Student: Which surface of the target, glutaredoxin-1 from Enterobacteriaceae, does this nanobody cover?

The target sequence: MYTVIFGRAGCPQCARVKELAEKVSKTQDNFEWRYVDIHADGVTRAALEQAAGKPIETVPQIFVDQKHIGSFTEFDKFVRKQFGRIK

The starting nanobody: QLQLVESGGGLVQAGGSMRLSCAASGSTSSYLIGWHRQAPGKQRELVAAIIGLITIYDDSVKGRFTISRDNTKNTVYLQMNSLKVEDTAVYYCARGIGDSSGYHIYWGQGTQVTVSS

The predicted pose of the binder on its target:
Amino acid sequence: MYTVIFGRAGCPQCARVKELAEKVSKTQDNFEWRYVDIHADGVTRAALEQAAGKPIETVPQIFVDQKHIGSFTEFDKFVRKQFGRIK
Amino acid sequence: QLQLVESGGGLVQAGGSMRLSCAASGSTSSYLIGWHRQAPGKQRELVAAIIGLITIYDDSVKGRFTISRDNTKNTVYLQMNSLKVEDTAVYYCARGIGDSSGYHIYWGQGTQVTVSS
């Protein structure tokens, strides 16, 4: 299972997603994740919208196994459904 | 330690095709690998990127350029079709890495692509 998080510096919700992903990776051997800083790599909103297949207003944006699942709320629900509660 | 080496650039006529290669000294499958270009008098801009199976394209190249990866060779390719004079630039391969110390970008040396009319 491979998770990609698109975010930026100074983004509280991006920090929340990274913290959750790190917690999951410590307890789940089949969970890998990577973080992309959209400003550092020059990933535009338009490019991210093309990858997601829908309008994008905010970061973070999370893809699991190439599927766009949304932002923090959707990722948190995904993690709970897939792995149960993570401490 | 990380090395990125671009190859495949050169001179091509408008309407032609060219394939760029980016060979990495380590795995490319787990990281964002991007092709950037810098035309004369312009800022460097992202052209295409790949992370896992997610591909990202600038609008100016969508439908003409295709990014792909060969994990057995740790190499990322940029297939450029229907080339235009506006595509003339130095093309750089880059690897973005997020870690506990921040976010870092490692750049290749660049390869010149020149499209003649």
């Amino acid at each position: 299972m491979y998770t990609v998080i698109f975010g930026r510096a100074g983004c509280p919700q991006c920090a929340r997603v990274k913290e959750l992903a790190e917690k999951v990776s410590k307890t789940q051997d089949n969970f890998e994740w990577r973080y992309v800083d959209i400003h550092a790599d020059g990933v535009t909103r338009a490019a991210l919208e093309q990858a997601a297949g829908k309008p994008i207003e905010t970061v973070p944006q999370i893809f699991v196994d190439q599927k766009h699942i949304g932002s923090f709320t959707e990722f948190d629900k995904f993690v709970r459904k897939q792995f149960g509660r993570i401490k | 330690q990380l090395q990125l080496v671009e190859s495949g650039g050169g001179l091509v006529q408008a309407g032609g095709s060219m394939r760029l290669s980016c060979a990495a000294s380590g795995s490319t499958s787990s990281y964002l690998i991007g092709w950037h270009r810098q035309a004369p008098g312009k800022q460097r801009e992202l052209v295409a990127a790949i992370i896992g199976l997610i591909t990202i394209y600038d609008d100016s190249v969508k439908g003409r350029f295709t990014i792909s990866r060969d994990n057995t060779k740790n190499t990322v390719y940029l297939q450029m079709n229907s080339l235009k004079v506006e595509d003339t630039a130095v093309y750089y391969c880059a690897r973005g890495i997020g870690d506990s110390s921040g976010y870092h970008i490692y750049w290749g040396q660049g390869t010149q692509v020149t499209v003649s009319s």

Tutor: It covers several strands and the neighbouring helices. CDR2 lies on a hydrophobic patch that includes target Val4, Phe6, Val43 and Phe63, CDR1 meets target Tyr2 and Arg34, and CDR3 reaches target Tyr35 through Asp41. Numbering is sequential along each chain, with no antibody scheme. The structures and binding effects, however believable, are computed and not measured.

Student: Here is a claim: the variant with binder Ile56 to Leu binds about as well as the starting design. True or false?

Tutor: False; it is predicted to bind far better and becomes the running best. Either residue at this CDR2 position rests against target Phe6, Val43 and Ala47. Elsewhere, binder Ile54 gains contact with target Phe6 and binder Ser30 adds a hydrogen bond to target Arg34, while binder Leu32 leaves target Asp41. Leucine branches farther from the backbone, which may fit this patch better.

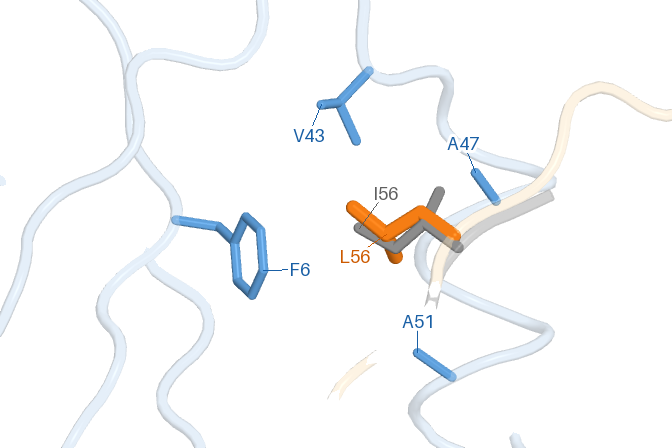
Ile56 to Leu beside target Phe6, Val43 and Ala47, with the old side chain gray, the new one orange and target residues blue. Each close-up shows one of several predicted models, with close polar atoms joined by dashes; a bond that most other predictions lack is treated as absent in the text.

Student: Do Tyr31 to Asp and Gly52 to Val make the binder stickier?

Tutor: No, it is modelled as about equally sticky, so neither is kept. In CDR1, position 31 gives up its contact with target Arg34, while in CDR2, valine settles against target Tyr2, which glycine only grazed. A loss and a gain may cancel, or both may be minor.

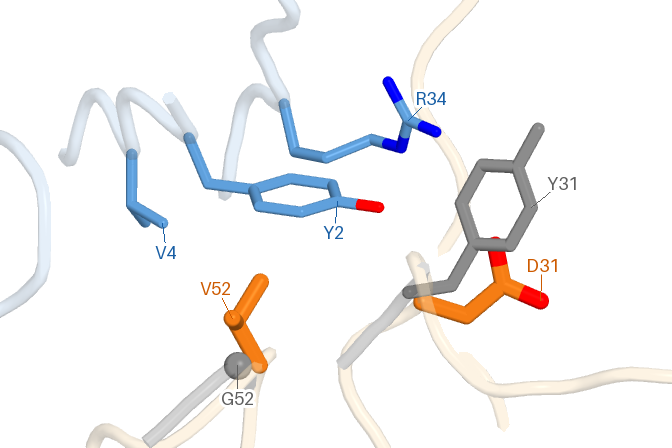
Tyr31 to Asp and Gly52 to Val, with target Tyr2, Val4 and Arg34.

Student: Suppose the binder takes Ser30 to Gly and Leu53 to Gly. What happens to binding?

Tutor: Predicted binding stays put, as does the running best. Gly30 keeps the backbone hydrogen bonds to target Tyr2 and Arg34, losing only serine's additional bond to the arginine. Gly53, in CDR2, hardly reaches target Gln66, where leucine rested. Binder Leu32 regains target Asp41, and binder Ile54 loses target Phe6. Neither removed side chain seems essential.

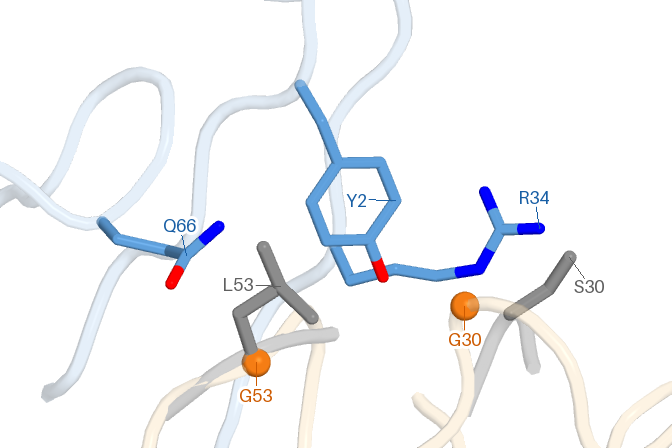
Ser30 to Gly and Leu53 to Gly, with target Tyr2, Arg34 and Gln66.

Student: How would you characterise the impact of binder Tyr103 to Met on the bound state?

Tutor: The computed bound state is greatly destabilised. This CDR3 tyrosine lies across target Tyr35, Val36, Asp37, Ala40 and Asp41, and hydrogen bonds to the last. With methionine, the binder cannot be placed reliably. A flexible chain probably cannot replace the broad ring and its hydroxyl.

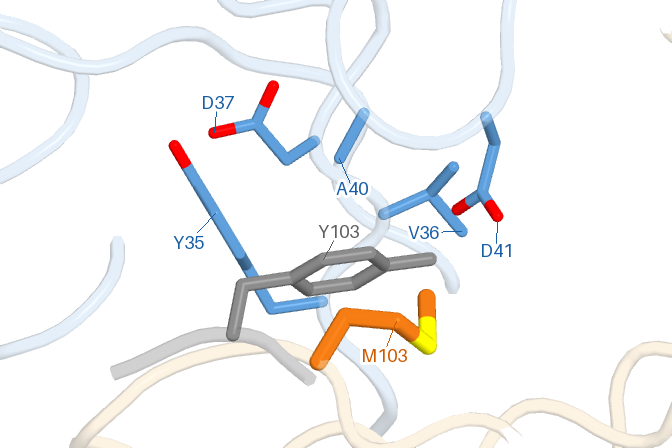
Tyr103 to Met, with target Tyr35, Val36, Asp37, Ala40 and Asp41.

Student: What do binder Ile54 to Val and Ser100 to Trp do to the strength of the complex?

Tutor: They are predicted to weaken it severely, leaving no trustworthy bound structure. Ile54 in CDR2 sits against target Val4, Phe6 and Phe63, while Ser100 in CDR3 just brushes target Lys18 and Trp33. Valine may underfill the hydrophobic patch, or tryptophan may crowd its neighbours; this pair cannot tell us which.

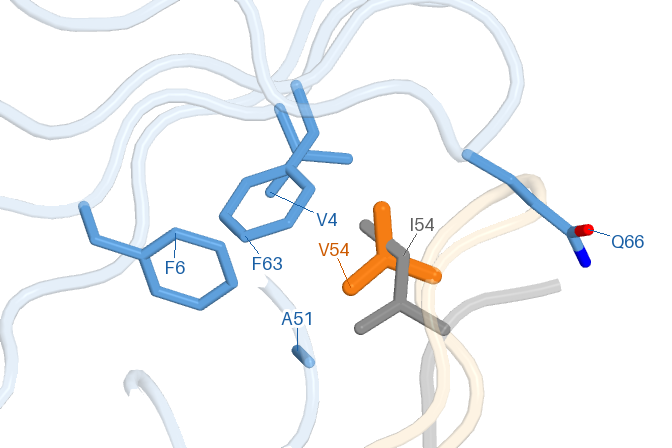
Ile54 to Val, with target Val4, Phe6 and Phe63.

Student: Is binding lost with binder Tyr31 to Gln and Leu32 to Tyr?

Tutor: Yes, predicted binding declines sharply. In the running best, these CDR1 residues touch target Arg34 and Val36, respectively; the variant's placement is too uncertain to read contacts from. Tyrosine could be too bulky for leucine's space, though the glutamine may also contribute.

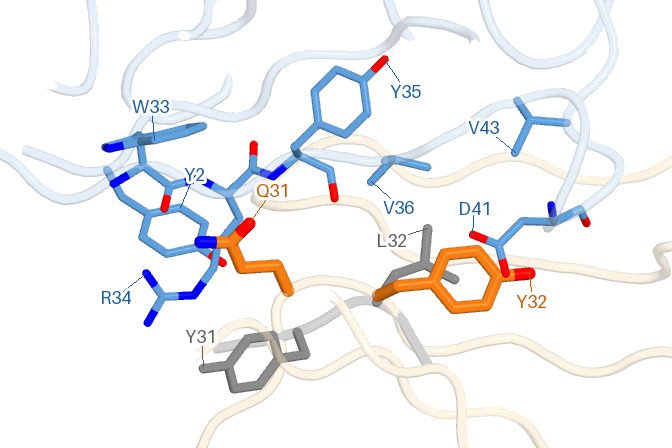
Tyr31 to Gln and Leu32 to Tyr, laid onto the earlier design's pose near target Arg34, Val36 and Asp41.

Student: True or false: with binder Ser30 to Thr and Leu56 to Ile, the variant and the running best bind about equally?

Tutor: False; the variant is expected to bind worse. Thr30 retains the backbone bonds to target Tyr2 and Arg34 but lacks serine's extra bond. Ile56 touches target Phe6 and Val43 without reaching Ala47. Position 56 is the likelier cause, since isoleucine already ranks below leucine when nothing else differs.

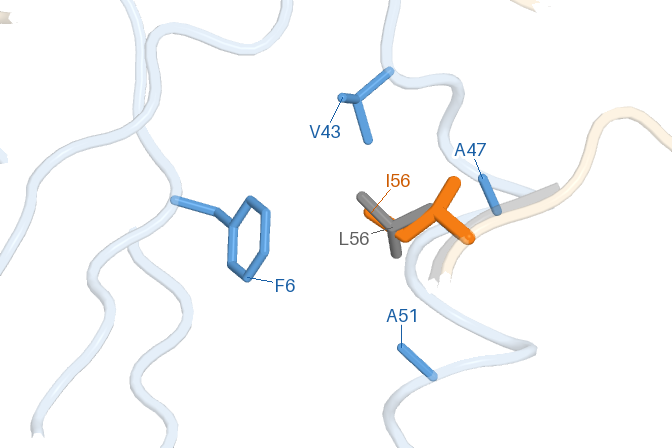
Leu56 to Ile, with target Phe6, Val43 and Ala47.

Student: Is the binder stickier with Gly96 to Tyr and Gly98 to Val?

Tutor: No, far less sticky in the prediction, with no dependable bound arrangement. These CDR3 glycines only skim target Asp41 and Tyr35, respectively. Larger residues might collide with the target or prevent a loop shape that glycine allows, but neither mutation can be singled out.

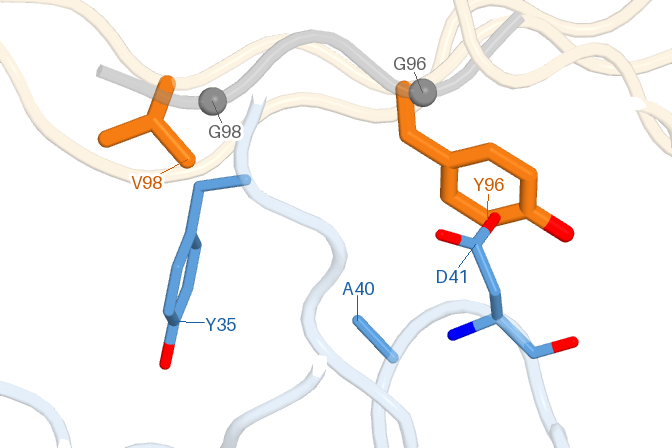
Gly96 to Tyr and Gly98 to Val, superimposed on the earlier design's pose near target Tyr35, Ala40 and Asp41.

Student: If the binder gets Tyr31 to Val and Asp99 to Glu, what happens to binding?

Tutor: Modelled binding decreases greatly. Position 31 loses target Arg34, and position 99 in CDR3, formerly in faint contact with target Lys18 and Trp33, has no lasting partner. The binder shifts: its Ser30 loses hydrogen bonds to target Tyr2 and Arg34, and its framework His36 leaves target Asp41. The disturbance thus spreads beyond the mutations, and either could be responsible.

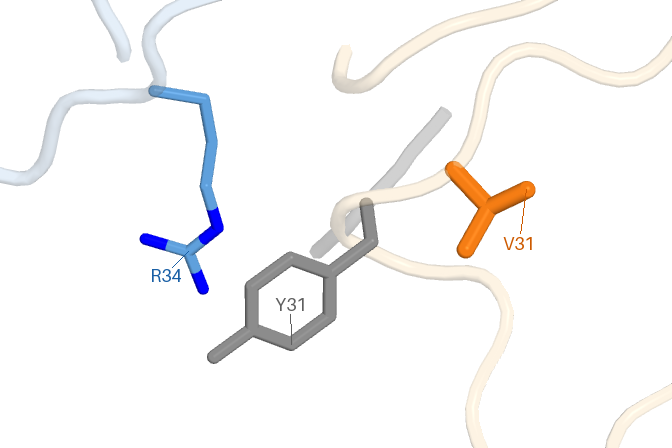
Tyr31 to Val, with target Arg34.

Student: How do binder Ser30 to Tyr and Leu56 to Pro affect the bound state?

Tutor: It is strongly destabilised in the prediction, and no convincing pose emerges. Serine bonded to target Tyr2 and Arg34, and leucine covered target Phe6, Val43 and Ala47. Proline has less reach and constrains the backbone, so it may disrupt CDR2, although a bulky ring at position 30 could hurt too.

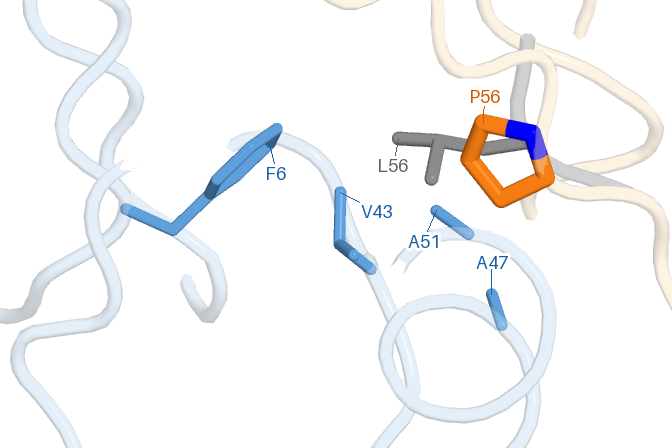
Leu56 to Pro, laid onto the earlier design's pose near target Phe6, Val43 and Ala47.

Student: What does binder Leu53 to Tyr do to the strength of the complex?

Tutor: Nothing notable is predicted, so the running best still carries only Ile56 to Leu. Tyrosine keeps leucine's contact with target Gln66 and adds target Asp65. Covering more of these polar residues apparently earns little.

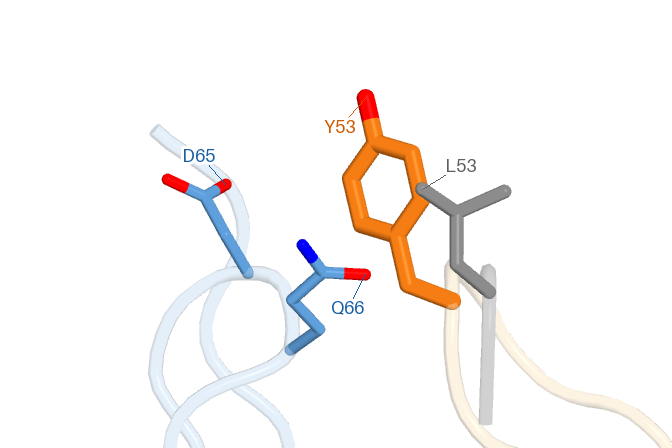
Leu53 to Tyr, with target Asp65 and Gln66.

Student: Is binding lost with binder Ile105 to Asn?

Tutor: Yes, computed binding declines. This CDR3 isoleucine leans on target Ala40 and Asp41, and asparagine trades that packing for a hydrogen bond to the aspartate. Both polar groups must shed water to pair up, so the bond probably fails to repay the lost nonpolar contact.

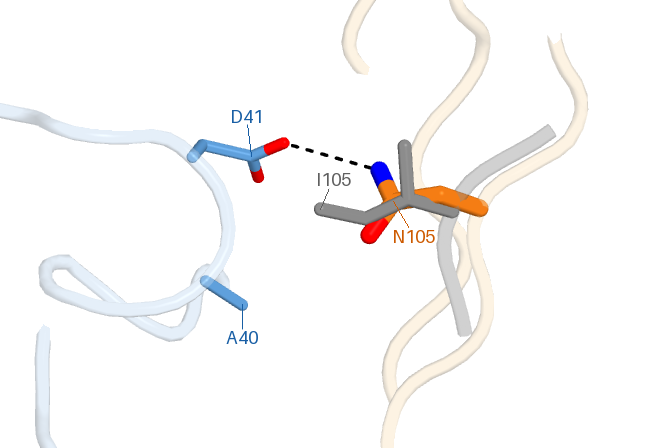
Ile105 to Asn, with target Ala40 and Asp41.

Student: Another claim: binder Tyr31 to Asp, alone, leaves binding about equal to the running best. True or false?

Tutor: True, about equal by prediction, and the variant is not kept. Tyrosine's packing against target Arg34 becomes a salt bridge. The two ways of engaging arginine seem to be worth about the same here.

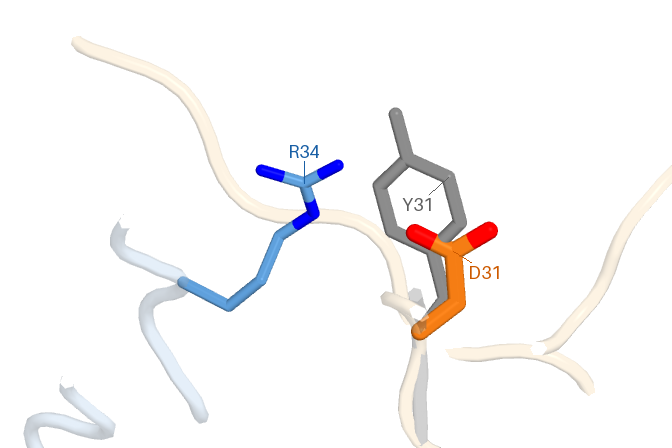
Tyr31 to Asp, with target Arg34.

Student: Do Leu32 to Tyr and Gly98 to Phe make the binder stickier?

Tutor: No, it is predicted to be much less sticky, and its position on the target is unresolved. Leu32 nestled against target Val36, while Gly98 scarcely met target Tyr35. Both variants containing Tyr32 fare very badly, which suggests limited room there, but each carries a second mutation.

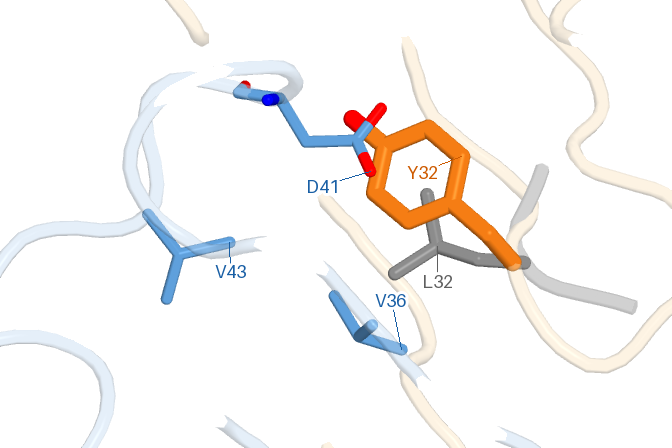
Leu32 to Tyr, superimposed on the earlier design's pose near target Val36, Asp41 and Val43.

Student: Say Thr55 to Ile and Ile105 to Lys go into the binder. What happens to binding?

Tutor: Expected binding decreases. Position 55 in CDR2 only grazes target Ala51 either way. Lys105 still lies against target Ala40 and Asp41, adding a hydrogen bond to the alanine's backbone and a salt bridge to the aspartate, while binder Ser30 loses a bond to target Arg34. These contacts do not readily explain the decline; partly burying a charge may be costly.

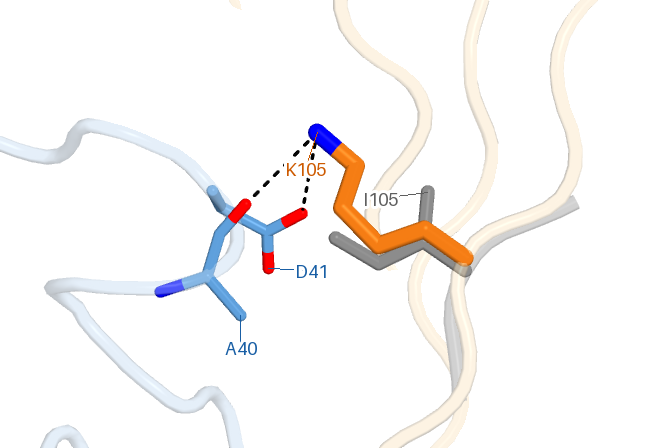
Ile105 to Lys, with target Ala40 and Asp41.

Student: What is the impact on the bound state of binder Tyr31 to Asp together with Leu53 to Gly?

Tutor: The modelled bound state is stabilised, and this becomes the running best. Asp31 replaces tyrosine's packing with a salt bridge to target Arg34, and Gly53 largely releases target Gln66. Binder Ser30 loses a bond to target Arg34, and binder Ile54 leaves target Phe6. Both mutations appear in earlier neutral variants, so the benefit may depend on the combination; the contacts do not show why.

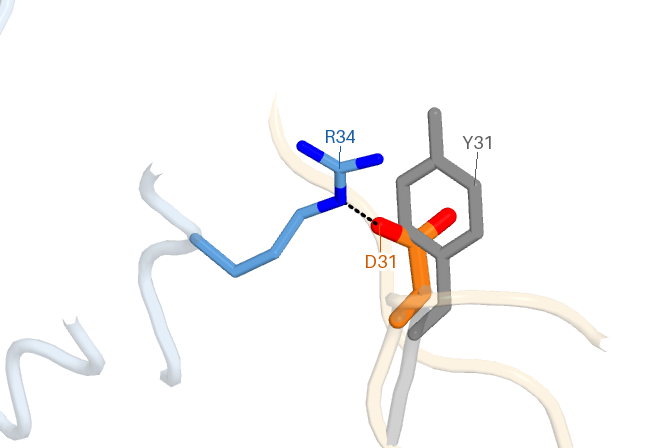
Tyr31 to Asp, beside target Arg34.

Student: What does binder Ser30 to Gly do to the strength of this complex?

Tutor: Nothing notable in the prediction, so serine stays. Glycine loses serine's packing against target Tyr2 but preserves the backbone hydrogen bond to it. The main chain seems to do the useful work here.

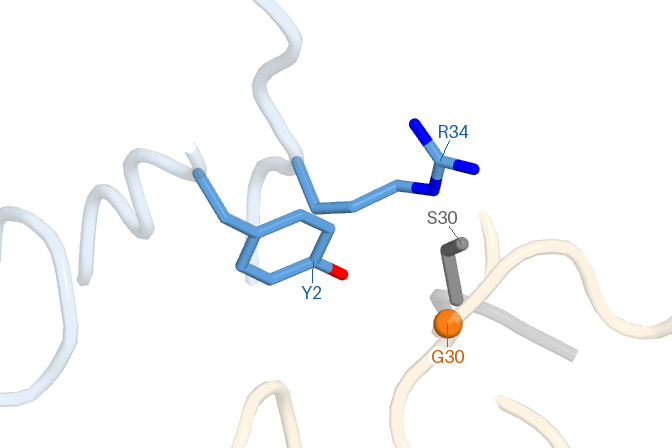
Ser30 to Gly, with target Tyr2 and Arg34.

Student: Is binding lost with binder Gly98 to Asp and Ile105 to Leu?

Tutor: No, the prediction is a gain, and both are kept. Where glycine had no stable partner, Asp98 forms a salt bridge with target Lys18 and rests on target Tyr35. Leu105 touches target Ala40 and Asp41 more lightly than isoleucine did. Binder Ser30 gains a hydrogen bond to target Glu32, and binder Gly52 a backbone bond to target Gln66. The new charge pair is a plausible cause, but neither mutation appears alone.

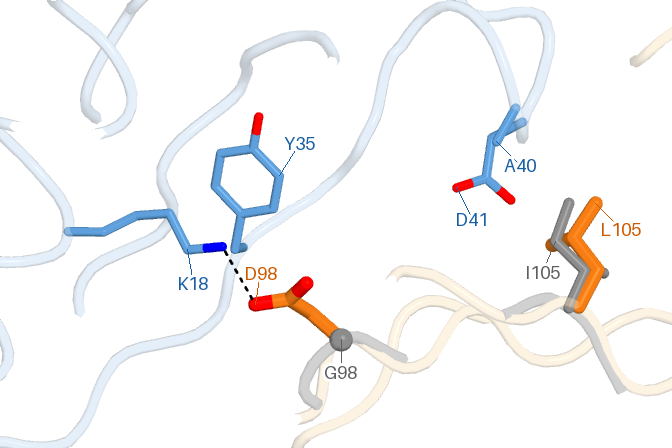
Gly98 to Asp and Ile105 to Leu, with target Lys18, Tyr35, Ala40 and Asp41.

Student: Which design ranks best overall?

Tutor: That last variant, carrying Tyr31 to Asp, Leu53 to Gly, Ile56 to Leu, Gly98 to Asp and Ile105 to Leu. It is predicted to bind far better than the start, with a confidently modelled interface.

Its sequence: QLQLVESGGGLVQAGGSMRLSCAASGSTSSDLIGWHRQAPGKQRELVAAIIGGITLYDDSVKGRFTISRDNTKNTVYLQMNSLKVEDTAVYYCARGIDDSSGYHLYWGQGTQVTVSS

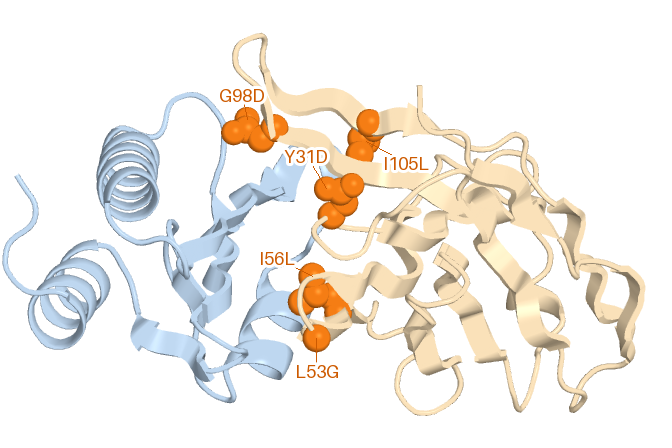
The whole final complex, with the target pale blue, the binder pale orange and side chains that differ from the start as orange spheres.

Student: So what does this target want from a binder?

Tutor: The predictions most clearly favor two binder anchors: leucine at 56, against target Phe6, Val43 and Ala47, and tyrosine at 103, spanning target Tyr35 to Asp41. Binder Leu32, Leu46, Ile51 and Ile54 supply further nonpolar contact, and position 30 offers backbone hydrogen bonds with either serine or glycine. Aspartates at binder 31 and 98, facing target Arg34 and Lys18, are favored in combination with glycine at 53 and leucine at 105.

They disfavor methionine at binder 103, isoleucine at 56 and asparagine at 105, where an aliphatic residue seems preferable. Paired mutations also suggest, less certainly, avoiding proline at 56, valine at 31, 54 or 98, glutamate at 99, lysine at 105, and large aromatics at 30, 32, 96, 98 or 100. Overall, they favor well-fitted hydrophobic side chains flanked by complementary charges, and an added polar contact is no guarantee of improvement.